Engineer: An isoleucine on a target helix, next to a phenylalanine, marks this site. The target is a nucleotidyltransferase domain-containing protein from Desulfuromonas acetexigens, and its partner is a 65-residue minibinder.

The target sequence is MPSPPARPSKSSLPSKRNGLLRRPRKFSRFSANGSPMKILDRSRPPVSILDFPPDEIRNFLRQKLAAKGVHEAYIFGSFADGTCTPWSDLDLLAVMPSEEPFIERPRAFADLQDLGVPIDLLIYTPEEFAGMQADPTAFWKAFQRRNVRIL

The starting binder is QPRYYLYDAIEYRDNYLIIILKDGEEVTFDIGDIMGVDFEDGRISVKYFDENGEVQDFYAKKNLQ

Predicted starting complex, target first:
């Protein structure tokens, strides 16, 4: 990885959930962002990972991913660590062939948002994934230590 | 509250995500260090593992000039 490092140390000052008004972009709550209606208890989100049995989350993800031909996928982050809070994202990694640029790949999986929990989806090609195994990054080492394979 | 960088282009090559900022500076991510990415409506957010092993966020939006 000879490229220059990613630079902005904390250009995004908000904690991972403050100000993310665009991530839950359905017919969700806008009361906190200038809507005149105050309908949300800001002490917790309206839907969280903790509202679901873990088996239900795994089965939902497995079904949605398998329906699109994904044969290898993992949950990582706080779900895999057993440290979820109401504000936690569901961190998901899938391995599949793709001819698209990295940031465009998740678009085909927009129906994952039907769960109502924020989902961070990473899609690596098999070659990219094998490359991370052969030359591990800090992320890869953390990922390998704790993940839940669902496909 | 988050401060968004303005970017002119986003490129992907050789397993690197490259964000070219309005001022010409490039922010480069090894995709093996990315823990989450969201790209919608000209806005990109990148959650990544920095060189110290800490999780960080980067936010940018398309420069509309």
């Amino acid at each position: 990885m000879p490229s220059p490092p990613a630079r902005p140390s904390k250009s995004s000052l908000p904690s991972k959930r403050n100000g993310l008004l665009r991530r839950p972009r359905k017919f969700s709550r806008f009361s906190a962002n200038g809507s005149p209606m105050k309908i949300l208890d800001r002490s917790r989100p309206p839907v969280s990972i903790l509202d679901f049995p873990p088996d239900e989350i795994r089965n939902f993800l497995r079904q949605k991913l398998a329906a699109k031909g994904v044969h290898e996928a993992y949950i990582f982050g706080s779900f895999a660590d057993g440290t979820c809070t109401p504000w936690s994202d569901l961190d998901l990694l899938a391995v599949m062939p793709s001819e698209e640029p990295f940031i465009e790949r998740p678009r085909a999986f927009a129906d994952l948002q039907d769960l109502g929990v924020p989902i961070d989806l990473l899609i690596y090609t098999p070659e990219e994934f094998a490359g991370m195994q052969a030359d591990p990054t800090a992320f890869w080492k953390a990922f390998q230590r704790r993940n839940v394979r669902i496909l | 509250q988050p401060r968004y960088y303005l970017y002119d282009a986003i490129e992907y090559r050789d397993n690197y995500l490259i964000i070219i900022l309005k001022d010409g500076e490039e922010v480069t991510f090894d995709i093996g260090d990315i823990m989450g990415v969201d790209f919608e409506d000209g806005r990109i957010s990148v959650k990544y593992f920095d060189e110290n092993g800490e999780v960080q966020d980067f936010y940018a939006k398309k420069n509309l000039q």

Analyst: That residue is target Ile103, and binder Ile10, Leu17, Phe39 and Ile44 gather around it. Binder Ile31 and Ile34 rest against target Phe102 and make backbone hydrogen bonds to target Tyr124. All structures and binding changes here are computed, not measured.

Engineer: The starting binder is the current lead. How does a variant with Pro2Met and Tyr5Leu compare in affinity?

Analyst: It is predicted to match the lead closely. Neither original residue holds a lasting contact. In a shifted pose, Met2 lies against target Leu21 and Arg22, while Leu5 finds no partner. The added contact brings no evident benefit, so neither replacement is kept.

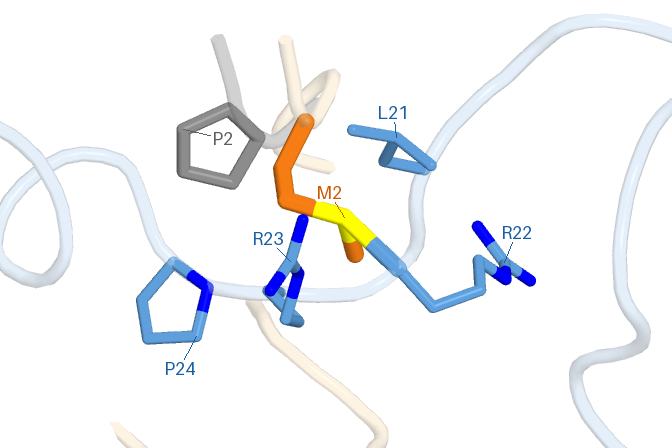
Pro2Met is shown near target Leu21 and Arg22, the old binder overlaid on the new pose, with the old side chain gray, the new one orange and target residues blue. These views use one predicted model apiece and draw its polar contacts as dashes; only those that persist from model to model count as bonds in the text.

Engineer: Tell me if Ile10Phe with Val37Lys compromises binding.

Analyst: Yes, predicted binding is compromised. In the lead, Ile10 contacts target Ile103, and Val37 grazes target Phe102, Ile103 and Leu122. The variant cannot be placed reliably. A larger ring may crowd this hydrophobic patch, or lysine may bring a charge that is costly to bury.

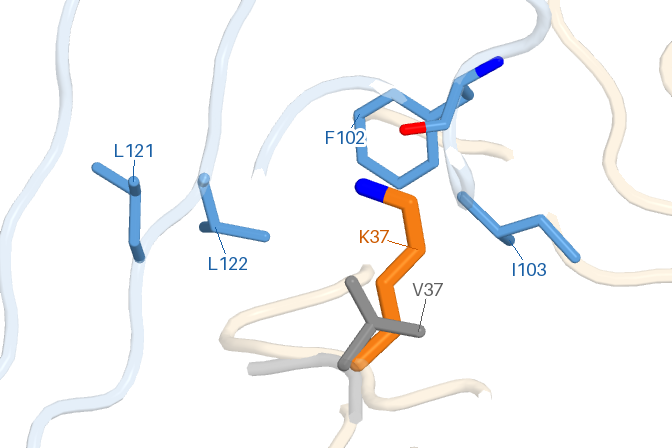
Val37Lys is overlaid on the earlier pose beside target Phe102, Ile103 and Leu122.

Engineer: Is the Val27Leu variant a weaker or stronger partner?

Analyst: Apparently neither, by prediction. Val27, on the binder's third strand, has no stable target contact, and the longer leucine only brushes target Ser12 as the pose moves. The lead stands.

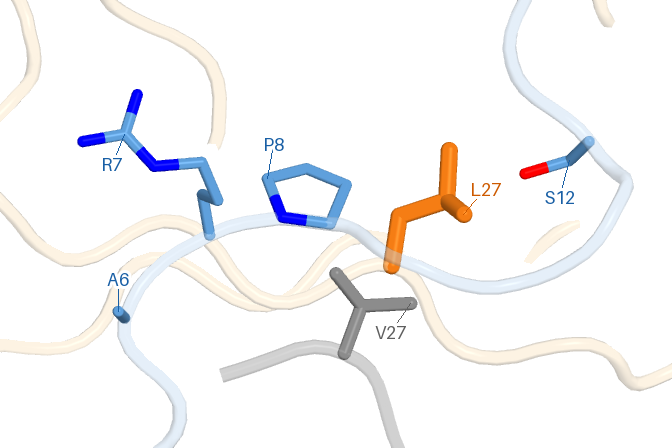
Val27Leu is shown with target Arg7, Pro8 and Ser12.

Engineer: Does Asp33Leu leave binding intact?

Analyst: No, it impairs modelled binding. Asp33 sits in a binder loop against target Thr137, and with leucine no dependable pose emerges. This loop position may prefer a small polar side chain.

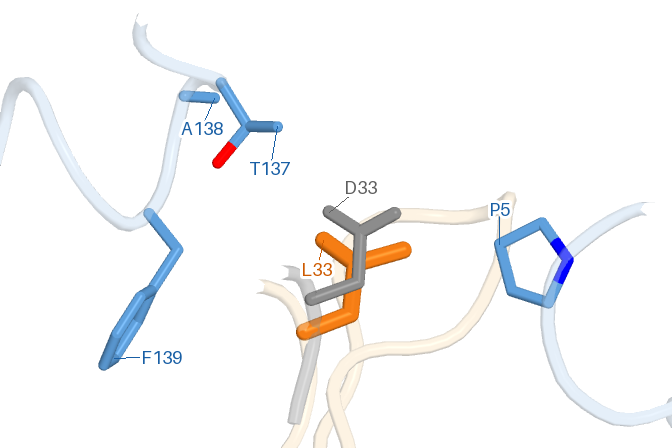
Asp33Leu is shown with target Thr137, Ala138 and Phe139.

Engineer: How does the trial of Tyr5Ile and Lys47Glu compare with the current lead?

Analyst: Its computed affinity is much the same, so the lead stays. Lys47 forms salt bridges with target Asp91 and Asp120, whereas Glu47 puts a like charge near Asp120. The pose shifts, Ile5 skims target Ser12 and Leu13, and binder Thr28 and Tyr48 meet target Pro5 and Pro8, respectively. Those contacts may compensate, or the salt bridges may contribute little.

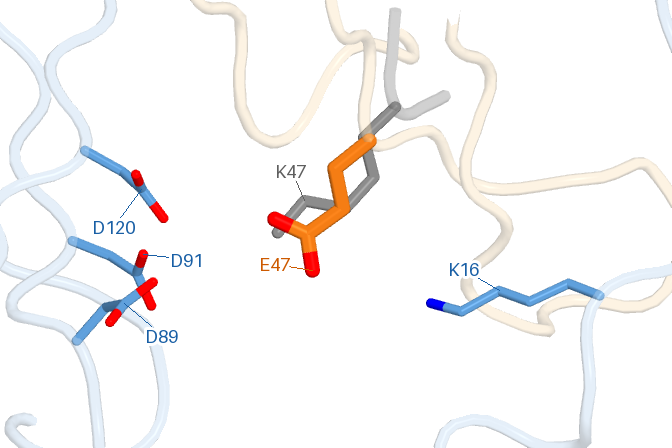
Lys47Glu is shown with target Asp91 and Asp120.

Engineer: Tell me whether Asp30Ile harms binding.

Analyst: No, predicted binding is about level, though the variant's placement is uncertain. Asp30, on the third strand, has only a glancing contact with target Thr137, so there may be little to lose. The replacement is not kept.

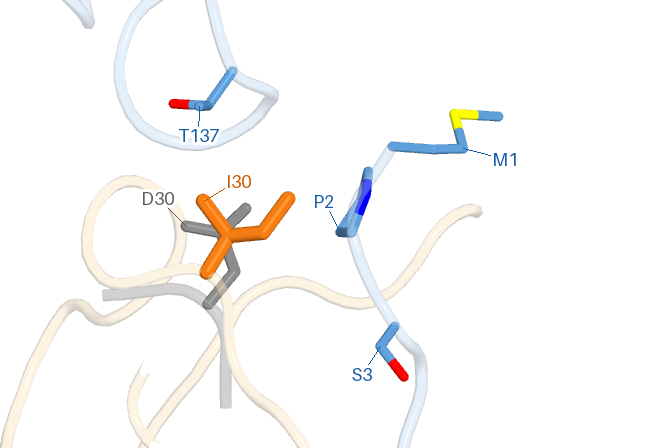
Asp30Ile is shown with target Pro2, Ser3 and Thr137.

Engineer: Do Ile31Asn and Gln56Glu make a weaker or stronger partner?

Analyst: Weaker, the prediction suggests, and without a trustworthy pose. Ile31 nestles against target Phe102, Tyr124 and Glu128, while Gln56 hardly reaches target Ser9 and Lys10. Losing a hydrophobic side chain beside those aromatic rings is a plausible cause, but the trial does not isolate it.

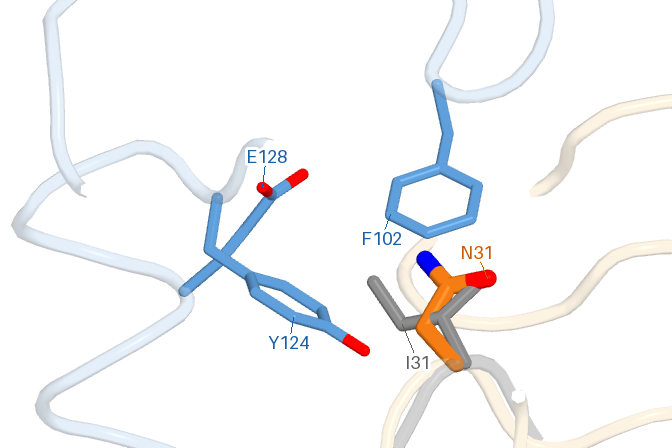
Ile31Asn is shown with target Phe102, Tyr124 and Glu128.

Engineer: Is binding preserved with Asp33Asn?

Analyst: Yes, and it is predicted to improve greatly. Asn33 keeps aspartate's contact with target Thr137 and adds hydrogen bonds to the backbone of target Ala138 and Phe139. The pose shifts, and binder Tyr12 loses its hydrogen bond to target Glu128. Asparagine is similar in size but neutral and able to donate hydrogen bonds, which probably suits this stretch of backbone. This becomes the current lead.

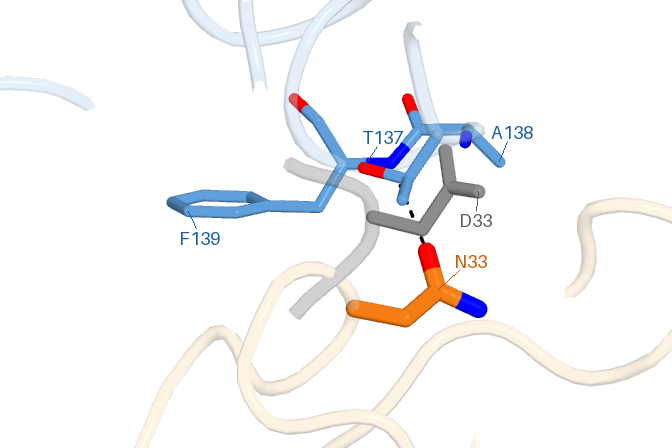
Asp33Asn is shown with target Thr137, Ala138 and Phe139.

Engineer: I would like to know how Tyr12Gln with Asp38Glu compares with that lead.

Analyst: It outperforms the lead in predicted affinity, and both replacements carry forward. On the first strand, Tyr12's packing against target Pro101 and Ile103 gives way to a hydrogen bond from Gln12 to the backbone of target Phe102. Binder position 38 has no persistent contact before or after, and binder Val37 slips off target Ile103 as the pose moves. The new bond may help, but the credit belongs to the pair.

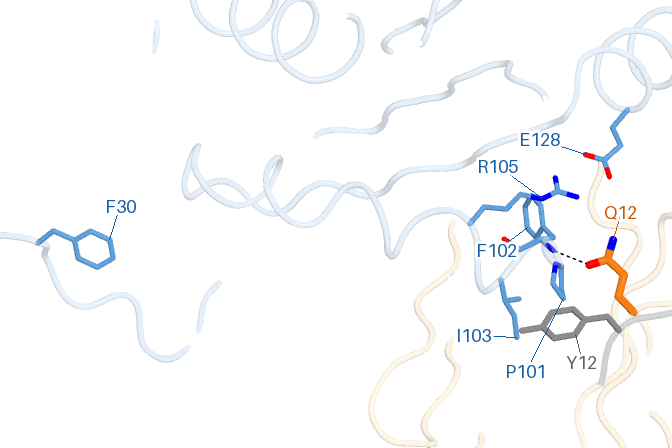
Tyr12Gln is shown with target Pro101, Phe102 and Ile103.

Engineer: Tell me if Ile34Glu with Glu51Val compromises binding.

Analyst: Yes, severely in the prediction, and no convincing pose remains. Ile34 lies against target Phe102 and bonds through its backbone to target Tyr124, while Glu51, in another loop, just grazes target Arg7. A carboxylate in that aromatic neighborhood is probably costly, although Val51 could contribute.

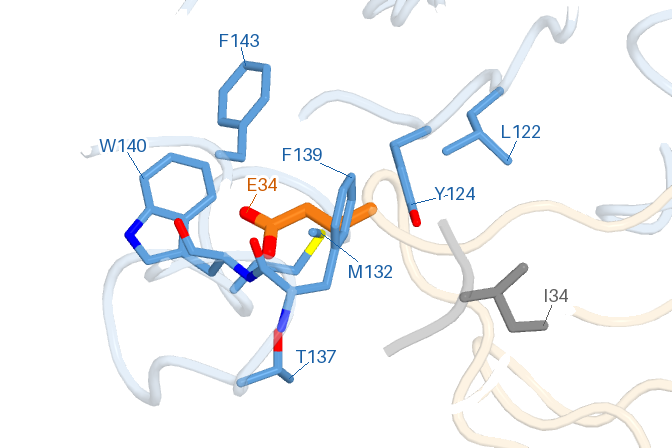
Ile34Glu is overlaid on the earlier pose near target Leu122, Tyr124, Phe139 and Trp140.

Engineer: Does Gly32Ser weaken or strengthen the pairing?

Analyst: Neither, as modelled. Ser32 retains glycine's backbone hydrogen bond to target Thr137 and, in an adjusted pose, also meets target Met132. The loop seems to have room for a small side chain, but the lead keeps glycine.

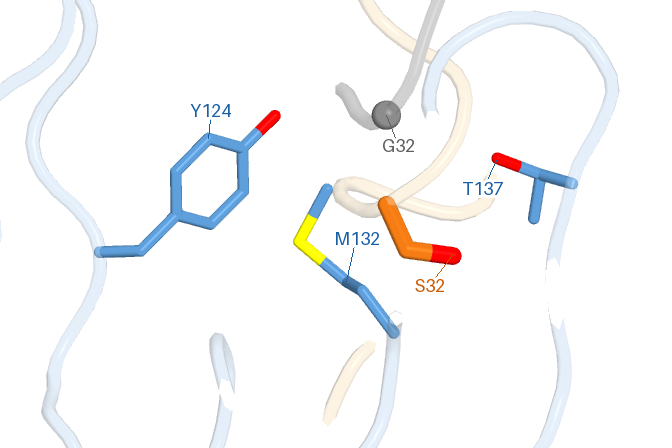
Gly32Ser is shown with target Tyr124, Met132 and Thr137.

Engineer: Does Leu17Trp leave binding intact?

Analyst: No, predicted binding drops sharply. Leu17, on the second strand, sits against target Ile103, and the tryptophan variant has no reliable placement. Its bulky indole probably cannot fit among the side chains surrounding that isoleucine.

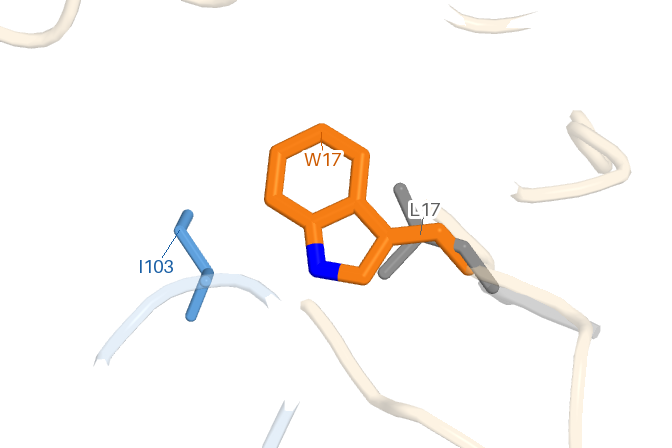
Leu17Trp is shown with target Ile103.

Engineer: How do Leu21Asn and Asn33Val together compare with the current lead?

Analyst: They fall far short in computed affinity. Binder position 21 makes no lasting contact either way. Val33 loses asparagine's hydrogen bonds and only brushes target Thr137 and Phe139. In the altered pose, binder Ile10 leaves target Ile103, while binder Gln12 gains packing with target Pro101 and Phe102, and binder Ile31 with target Tyr124. The loss fits a need for polarity at position 33, though replacing Leu21 might also unsettle the binder's fold.

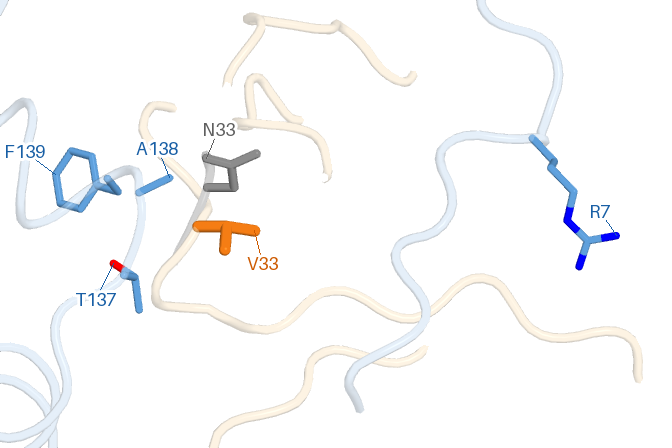
Asn33Val is shown with target Thr137, Ala138 and Phe139.

Engineer: Tell me whether binding suffers with Tyr5Glu and Gln56Leu.

Analyst: Yes, it is predicted to suffer. In the current lead, Tyr5 rests against target Lys10, and Glu5 loses that contact as the pose shifts. Neither Gln56 nor Leu56 engages the target steadily. Lost packing may matter, but the pair is inseparable here, and the tolerated leucine and isoleucine at position 5 belong to an earlier background.

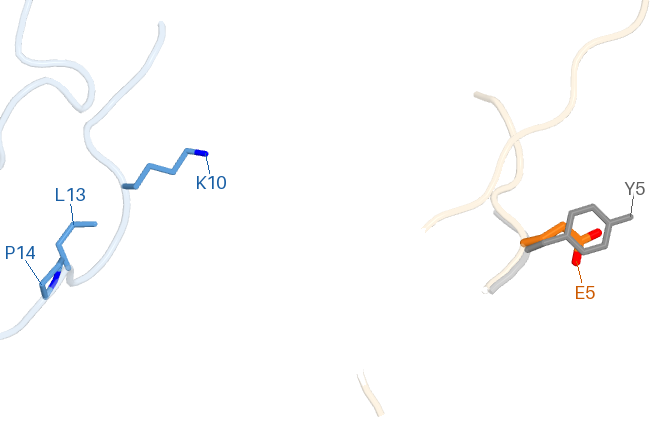
Tyr5Glu is shown with target Lys10, Leu13 and Pro14.

Engineer: Is a variant with Val37Leu and Phe39Tyr a weaker or stronger partner?

Analyst: Stronger, it appears from the prediction, and it becomes the current lead. Both positions lie on the fourth strand. Val37 contacts target Phe102, and the longer Leu37 reaches target Ile103 too. Tyr39 keeps phenylalanine's contacts with target Ile103 and Glu104, while binder Ile44 loses Ile103 in the shifted pose. Leucine may fill the patch better, but tyrosine's contribution cannot be separated out.

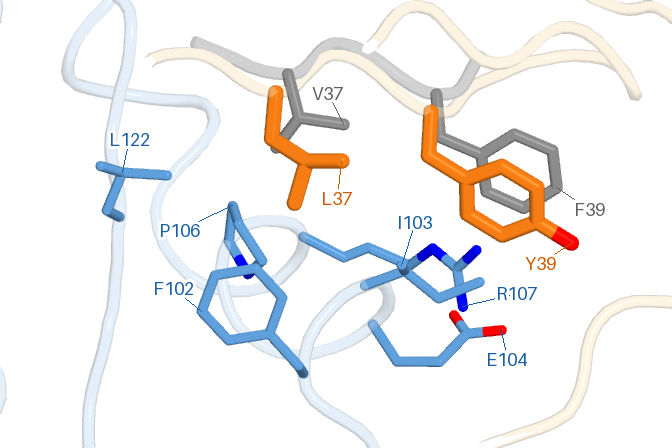
Val37Leu and Phe39Tyr are shown with target Phe102, Ile103 and Glu104.

Engineer: Does binding hold up with Gly36Trp?

Analyst: No, modelled binding is impaired. Gly36, on that same strand, scarcely meets target Leu122. Trp36 presses against target Asp120 and hydrogen bonds to it, but the pose moves and binder Ile34 loses its backbone bond to target Tyr124. The large ring seems to gain its contacts by displacing a more useful one.

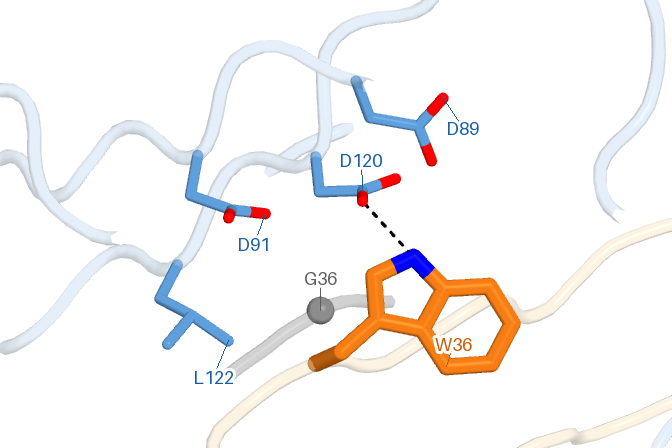
Gly36Trp is shown with target Asp120 and Leu122.

Engineer: Which design comes out best overall?

Analyst: The one carrying Tyr12Gln, Asp33Asn, Val37Leu, Asp38Glu and Phe39Tyr. It is predicted to bind far better than the start, with a confidently modelled interface. In that complex, binder Glu38 forms a salt bridge with target Arg22 and binder Tyr59 lies against target Pro14, while binder Lys47's original salt bridges no longer appear.

Its sequence is QPRYYLYDAIEQRDNYLIIILKDGEEVTFDIGNIMGLEYEDGRISVKYFDENGEVQDFYAKKNLQ

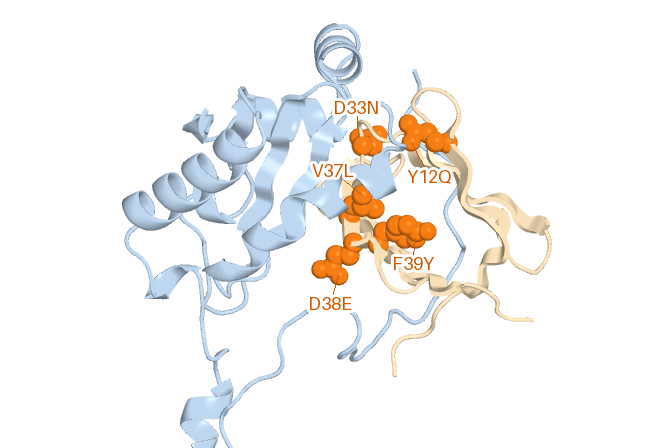
The whole final complex is shown with the target pale blue, the binder pale orange and side chains that differ from the start as orange spheres.

Engineer: What does this target want from a binder?

Analyst: The predictions favor a fitted hydrophobic surface around target Phe102 and Ile103, made of medium aliphatic side chains at binder positions 10, 17, 31, 34 and 37 and an aromatic ring at 39. Binder Met35 and Phe49 add nonpolar cover for target Phe139.

They also favor hydrogen bonds involving the backbone. Binder Ile31 and Ile34 bond to target Tyr124, and a small residue at binder position 32 bonds to target Thr137. The clearest single gain is a short, neutral amide at binder position 33, facing target Ala138 and Phe139. Glutamine at binder position 12 fits the same theme, though its support comes from a paired trial.

The predictions argue against tryptophan at binder positions 17 and 36 and hydrophobic residues at 33. Less certainly, since these replacements come in pairs, they disfavor extra bulk at 10 and polar or charged side chains at 31, 34 and 37. Added contacts at the edge of the site are no assurance of better predicted binding.